The binder covered a patch of strands and an adjoining loop on large ribosomal subunit protein bL17c, a surface that mixes hydrophobic side chains, charged groups and exposed backbone. All structures here were computed, and every verdict on binding came from a prediction, not a measurement.

Target sequence: MNHGISGRKFGRYSGHRKSLLVNLAKELIEHEQIITTVYKAKDIRPVVEKLVTLAKRGDLHSRRRALSFFYNDEVIVSKLFDKLAPRYNQRNGGYLRIIKAGFRKGDCAPIAVIEFVDRDITAKKGRVVPNQVQSNIAE

Starting binder: QSFKEKLFKEMDAFQKEMRDFLKKYLEGGEFSEEQEKEYEKWEKEHNKLEKMYEEYQKQREKEKKKKKKKKKKKKQ

In silico complex, binder last:
């Protein structure tokens, strides 16, 4: 019909897809800079920006919502609330920046760096390494 | 497949030019004002190639659906 499908341009809607988005958000919060496809970067940017805005509220209800999204990963939620939210307290959105990064070898998929504005450079583990992203996605 | 070959060749050439710029960014972390203006020009070219890539993927998806319909008719 004329609805429902337009919101599914990211492929299949499954628990697997949500799990991939949650893992990408965890990597972005942990390292504050990651490399992914432009498509995934555009997909995850509003999700993480809403999470930062949620964390800026600082109340227990906001913390519980963030824990639910991250499957009770208290390490990531603690960083979101205790480090990231205060850092961006004076911003009204716009916490993330997408830097176009060319095209992936092989399939030429468009690639981007997504990062926090004013990020903590020491959180980056030398570079955004695909193996680190894979290990966090793996079961 | 002249369109696909030209597109991928342009994307490969763009990737090589942008690689050194991105490597400096990923290692250093910040652009100067001049580098931000240069990046804006590269971003426009990247966006152009992205649109061409999306168009290529749309055509590929249409061809896959046509093949899937033919397979379904044969199966009947």
């Amino acid at each position: 019909m004329n609805h429902g499908i337009s919101g599914r341009k990211f492929g299949r809607y499954s628990g697997h897809r949500k799990s991939l988005l949650v893992n990408l958000a965890k990597e972005l919060i942990e390292h504050e800079q990651i490399i992914t496809t432009v498509y995934k970067a555009k997909d995850i940017r509003p999700v993480v920006e809403k999470l930062v805005t949620l964390a800026k509220r600082g109340d227990l209800h906001s913390r519980r919502r963030a824990l639910s999204f991250f499957y009770n990963d208290e390490v990531i939620v603690s960083k979101l609330f205790d480090k990231l939210a205060p850092r961006y307290n004076q911003r009204n959105g716009g916490y993330l920046r997408i830097i176009k990064a060319g095209f992936r070898k092989g399939d030429c998929a468009p690639i981007a760096v997504i990062e926090f504005v004013d990020r903590d450079i020491t959180a980056k583990k030398g570079r955004v390494v695909p193996n680190q992203v894979q290990s966090n996605i793996a079961e | 497949q002249s369109f696909k070959e030209k597109l991928f060749k342009e994307m490969d050439a763009f990737q090589k030019e942008m690689r050194d710029f991105l490597k400096k960014y990923l290692e250093g972390g910040e652009f100067s004002e001049e580098q931000e203006k240069e990046y804006e020009k590269w971003e426009k070219e990247h966006n152009k190639l992205e649109k061409m890539y999306e168009e290529y993927q749309k055509q590929r998806e249409k061809e896959k659906k046509k093949k899937k319909k033919k397979k379904k008719k044969k199966k009947q």

The binder was 76 residues long, so higher numbers always belong to the target; lower-numbered target residues are identified as such. Its first helix laid F8, M11, F14 and Q15 around target F103 and C108, M18 and L22 on A101, and Y25 and L26 across I99, V113 and E115. The second helix ran back alongside, with H46, N47 and E50 around K100, and Y53 against C108, A109 and P110. Each round modified the best design so far, called the parent.

## Round 1: D12E and Y25R

Predicted affinity after D12E and Y25R was essentially unchanged, so the parent stayed. Position 12 made no lasting contact either way. Y25 had hydrogen-bonded to target R97 and E115 while resting on I99. Arginine kept the I99 contact and formed a salt bridge with E115, but brought its positive charge near R97 and R119. Attraction and repulsion may have cancelled.

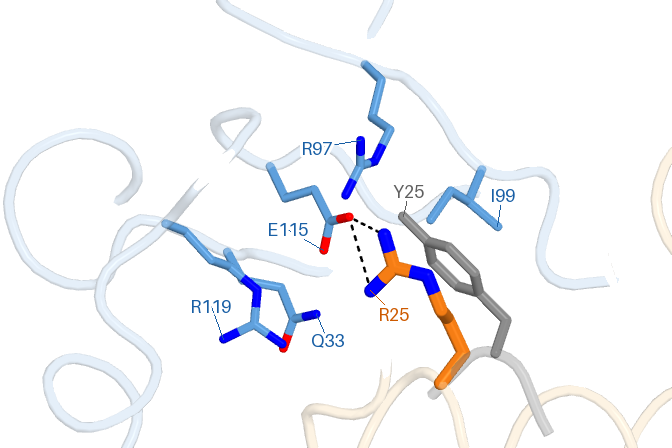
Y25R near target R97, I99, E115 and R119, with the old side chain gray, the new one orange and target residues blue. Here and below, any dashes link polar atoms that lie close in one sampled model; the text goes by what most predictions agree on, which may be fewer bonds.

## Round 2: M11S and E50T

With M11S and E50T applied, binding was expected to strengthen, and this design became the parent. Both side chains shrank: serine kept F103 but let go of C108, while threonine kept P110 but gave up target V38 and a salt bridge with K100. Meanwhile, binder L7 reached C108, and Y53 and E54 engaged target Y39. The smaller residues perhaps let the helices settle more favorably, though neither substitution was tested alone.

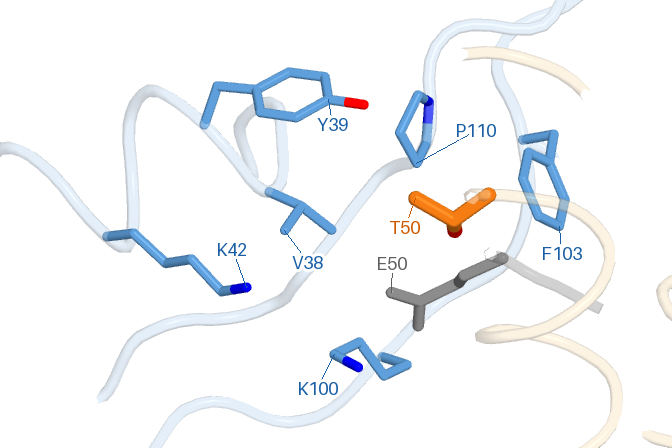
E50T beside target V38, Y39, K100 and P110.

## Round 3: Q15N

The model suggested that Q15N left affinity much higher than before, and it was carried forward. In this parent, Q15 no longer made its original hydrogen bond to the F103 backbone and merely grazed N136. Asparagine, one methylene shorter, restored that bond, and binder F8 gained contact with G106. The shorter amide probably suited the spacing here, with less flexibility to lose on binding.

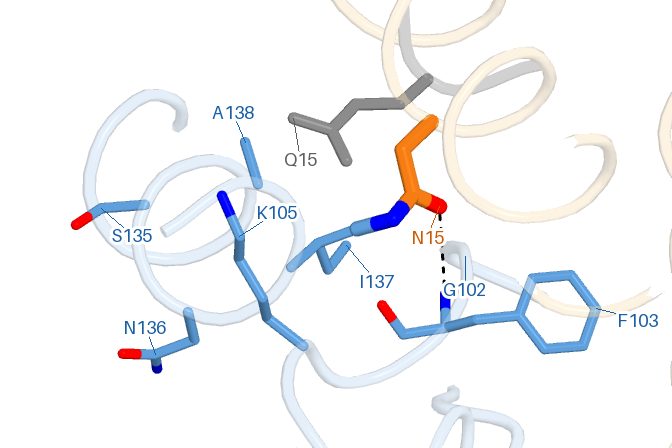
Q15N with target G102, F103 and N136.

## Round 4: E54P

For E54P, computed binding was lower. The glutamate had hydrogen-bonded to target Y39, which proline only brushed, and binder F31 lost its contact with I99. The missing bond could account for this, as could strain from a proline in the second helix.

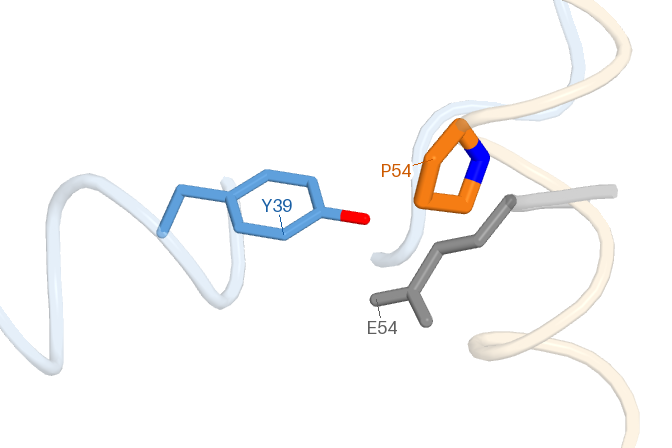
E54P next to target Y39.

## Round 5: H46Q

Carrying H46Q, the design was predicted to bind about as well as the parent, which was retained. H46 had sat against K100, G102, F103 and P110, hydrogen-bonding to the backbone of G102 and I111. Glutamine lost P110 but kept those bonds and added one to the A101 backbone. An amide can mimic the donor and acceptor of an imidazole, which seemed sufficient here.

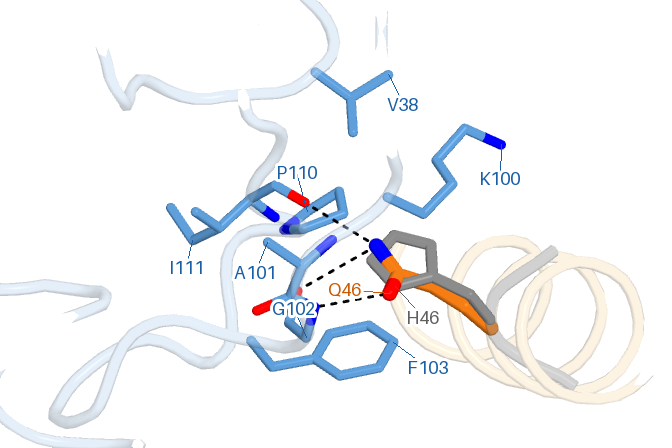
H46Q among target K100, A101, G102, F103, P110 and I111.

## Round 6: R19N and L26F

Modelled affinity after R19N and L26F was reduced. L26 had rested on V113, its backbone hydrogen-bonded to K124. Phenylalanine exchanged these for V128 and P130, while N19 also reached P130 and binder F31 left I99. Contacts toward the target's C-terminus may have been a poor trade for those on the strands, but the substitutions' effects could not be separated.

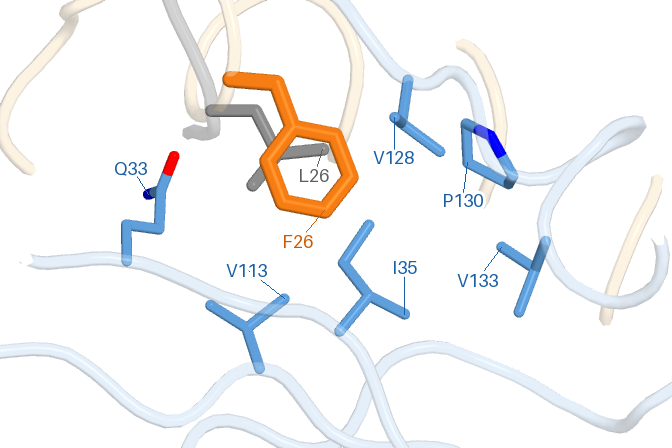
L26F with target V113, V128 and P130.

## Round 7: L26F and Y53W

When L26F and Y53W were applied, binding was expected to weaken. This time F26 held V113 and touched target Q33 and P130, but again lacked the K124 bond. Tryptophan preserved the tyrosine's packing and added hydrogen bonds to the backbone of D107 and C108. However, binder L7 lost C108 and F8 lost G106, so the larger rings may have unsettled the first helix.

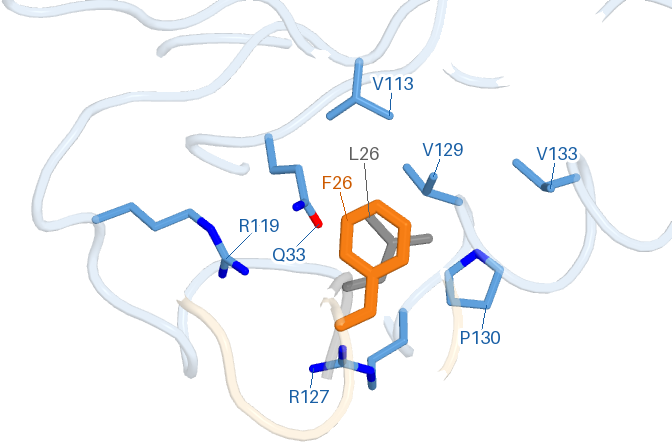
L26F beside target Q33, V113 and P130.

## Round 8: N15F and Y53E

The model put affinity after N15F and Y53E far below the parent's. It could not place the binder reliably, so only the old contacts offered clues. A phenylalanine side chain cannot make N15's hydrogen bond to F103, and glutamate would replace Y53's broad ring with a negative charge near D107. Either could have been costly.

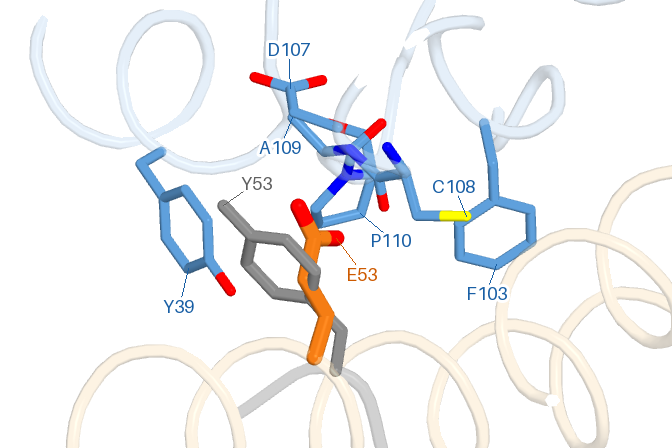
Y53E, laid onto the parent's pose, with target Y39, D107, C108, A109 and P110.

## Round 9: F14Y and Y25P

For F14Y with Y25P, predicted binding was lower. Y14 lay against G102 and F103 just as phenylalanine had. Proline, however, lost Y25's hold on R97, I99 and E115, and the neighboring L26 backbone switched its hydrogen bond from K124 to target Q33. Proline, which also disrupts helices, was the likelier cause, though it was not tested separately.

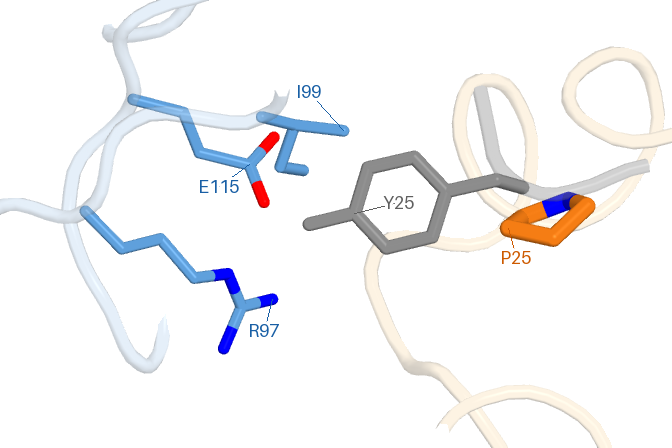
Y25P facing target R97, I99 and E115.

## Round 10: L26F and H46Q

Carrying L26F and H46Q, the design was predicted to be a weaker binder than the parent. Q46 preserved the backbone bonds to G102 and I111. F26 touched V113 and V129 but lost the K124 bond, while nearby Y25 stopped packing against E115 and F31 against I99. Since H46Q alone had been neutral, this pointed to L26F, whose ring perhaps fitted poorly at this end of the helix.

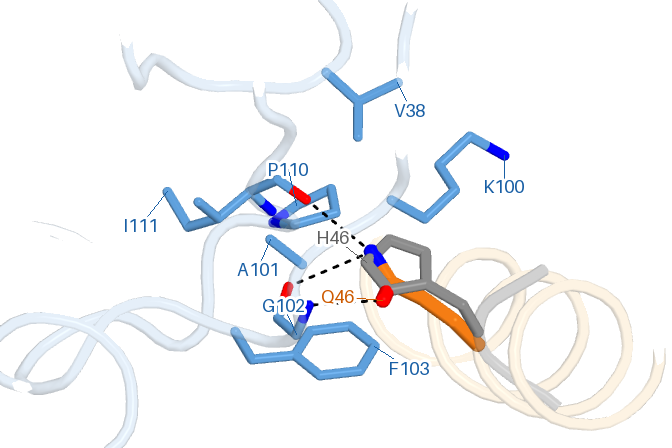
H46Q with target K100, G102, F103 and I111.

## Round 11: H46V

Computed affinity after H46V was sharply reduced. Valine retained only the K100 contact, losing the packing on G102, F103 and P110 along with the backbone hydrogen bonds. Set against the tolerated glutamine, this suggested that position 46 needed both reach and a polar tip to satisfy the target's backbone.

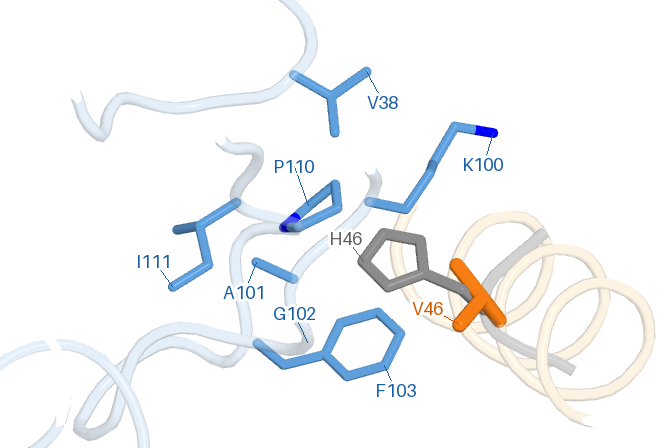
H46V among target K100, G102, F103, P110 and I111.

## Round 12: S11R and R19H

With S11R and R19H in place, binding was expected to weaken. Where serine had touched only F103, arginine also reached K105 and C108 and hydrogen-bonded to the backbone of R104 and K105. H19 picked up I137, while binder F8 lost G106. The contacts, mostly gains, did not readily explain the result, although a long side chain at 11 may have crowded the loop.

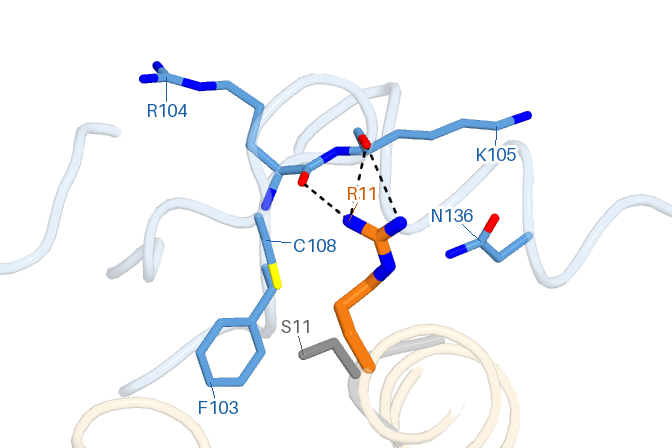
S11R beside target F103, R104, K105 and C108.

## Round 13: F8K

The model suggested that F8K left affinity about where it was, and it was not adopted. The ring had covered G106, D107 and C108; lysine kept only C108, which binder S11 now touched too. Lysine's aliphatic stem may have supplied enough packing, so an aromatic residue seemed dispensable here.

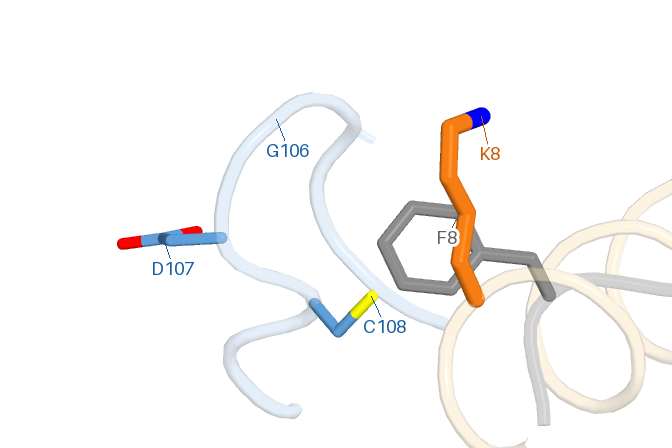
F8K against target G106, D107 and C108.

## Round 14: D12N

For D12N, predicted binding held steady, and the parent was kept. Neither residue made a persistent contact with the target, though binder S11 gained C108. Removing a charge outside the interface apparently mattered little.

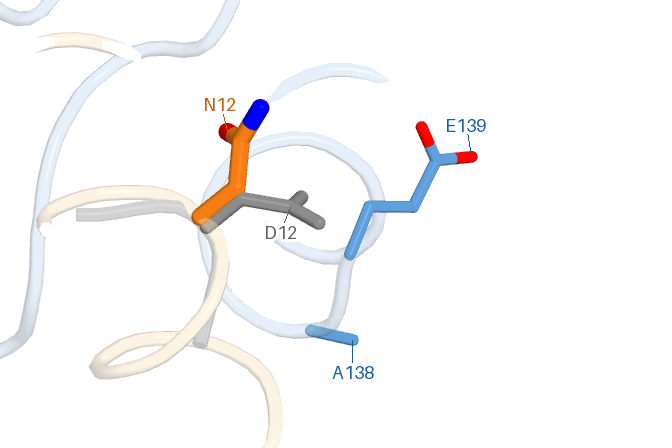
D12N with target A138 and E139.

## Round 15: S11Y

Carrying S11Y, the design was modelled as a far weaker binder than the parent. Tyrosine kept F103 and added C108, but binder L7 lost C108, and F8 came away from G106 and D107. The ring plausibly acted as a wedge between helix and loop. A preference for a small residue would also fit the results with methionine and arginine, though those involved paired substitutions.

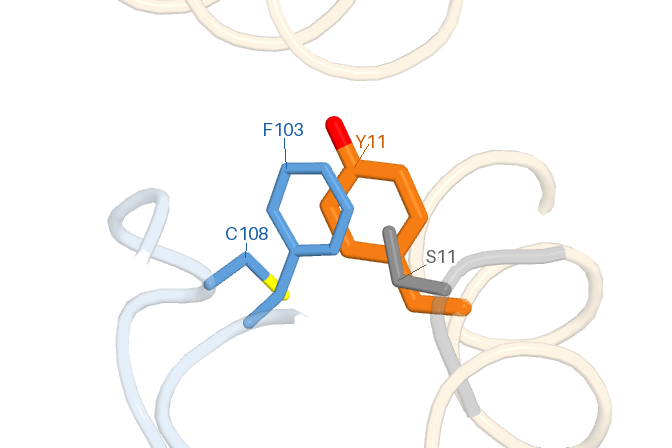
S11Y next to target F103 and C108.

## Round 16: L7I and L49F

Predicted affinity after L7I and L49F fell steeply. Each position kept its partner, C108 for 7 and F103 for 49, while binder F8 lost G106 and E43 gained a salt bridge with K100. These modest shifts did not explain so large a drop. Isoleucine's branching near the backbone or phenylalanine's bulk might have spoiled a close fit.

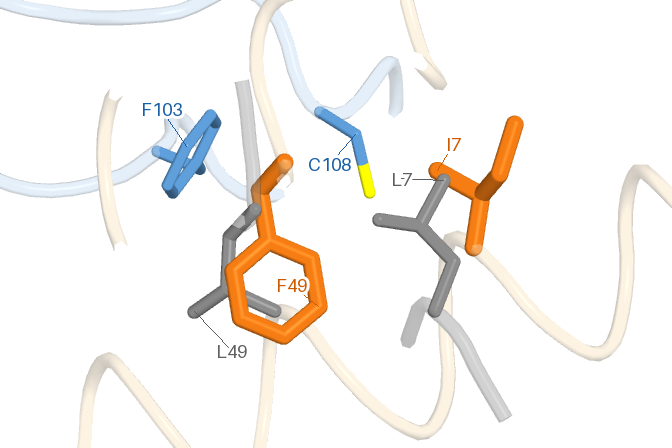
L7I and L49F with target F103 and C108.

## Round 17: D20N and N47P

When D20N and N47P were applied, binding was expected to weaken greatly, and no dependable arrangement of the complex emerged. D20 had made no lasting contact, whereas N47 had hydrogen-bonded to K100. Proline would remove that bond and could distort the helix right beside H46, making it the more plausible, though unproven, cause.

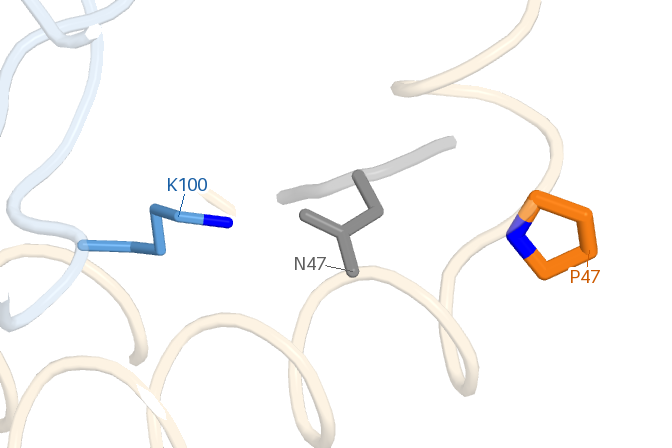
N47P, laid onto the parent's pose, near target K100.

## Round 18: K23I

According to the model, K23I left affinity much as before, so the lysine stayed. K23 had no regular partner on the target, and isoleucine only skimmed V129. The new hydrophobic side chain probably buried too little surface to matter.

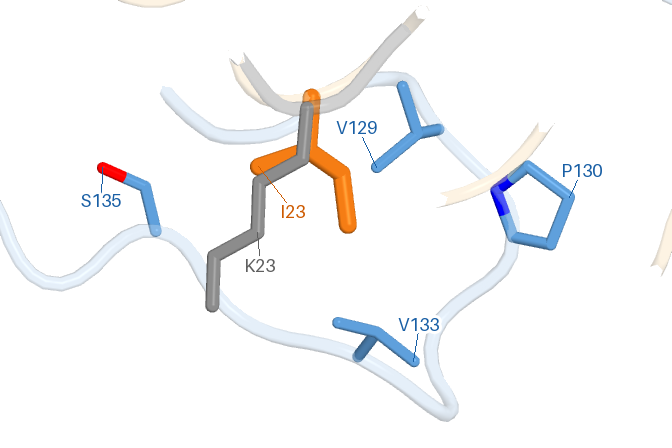
K23I near target V129, P130 and V133.

## Round 19: Y53R

For Y53R, computed binding was lower. Arginine still lay along C108, A109 and P110, and added a salt bridge with D107 and hydrogen bonds to the backbone of D107 and C108. It lost target Y39, however, and binder L7 lost C108. The new polar interactions, which must compete with water, apparently did not make up for the tyrosine's fit.

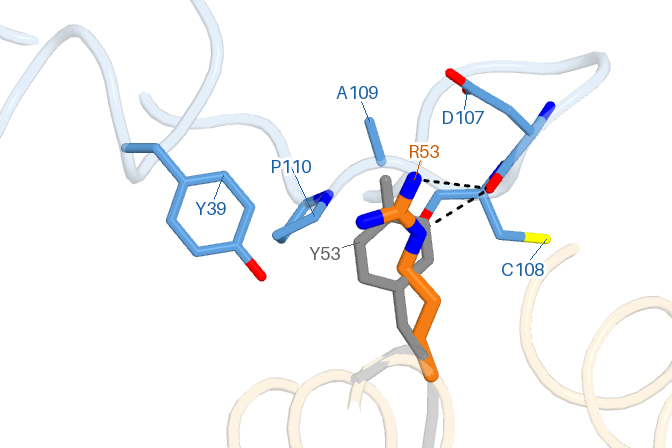
Y53R with target Y39, D107, C108, A109 and P110.

## The final design and the target's preferences

The best design was the one from round 3, carrying M11S, Q15N and E50T. It was predicted to bind far better than the starting design, with a confidently modelled interface.

Final binder: QSFKEKLFKESDAFNKEMRDFLKKYLEGGEFSEEQEKEYEKWEKEHNKLTKMYEEYQKQREKEKKKKKKKKKKKKQ

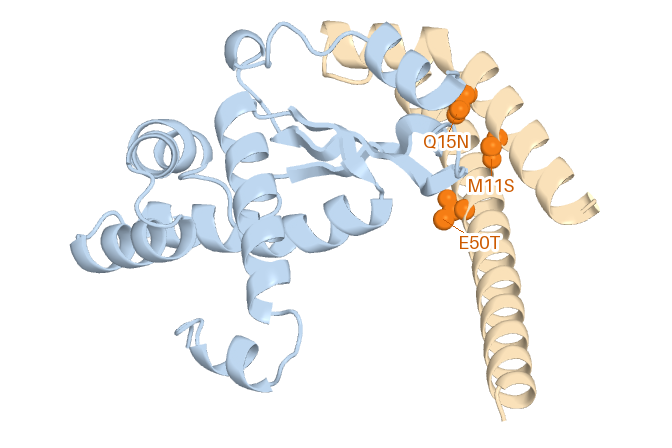
The final complex, with the target pale blue, the binder pale orange and the side chains that differ from the start as orange spheres.

The predictions favored a binder that surrounded target F103 closely and hydrogen-bonded to the nearby backbone. That meant a short amide at binder position 15, histidine or glutamine at 46, and a small residue at 11, accompanied by threonine at 50. F14 and L49 completed the packing around F103, L7 met C108, and M18 and L22 covered A101. At the ends of the site, the predictions favored tyrosine at 53, spanning target Y39 and C108 to P110, and leucine at 26 against V113. Position 25 appeared to suit a side chain that could both lie on I99 and pair with E115, as tyrosine and arginine did.

Binder positions 8, 12 and 23 tolerated the substitutions tried. The predictions argued against bulk at 11, phenylalanine at 26, a short nonpolar residue at 46, the pairing of L7I with L49F, and proline in the contacting helices. Extra contacts or salt bridges were no guarantee of better predicted binding, and the improvements all came with shorter side chains that seemed to let their neighbors sit against the target.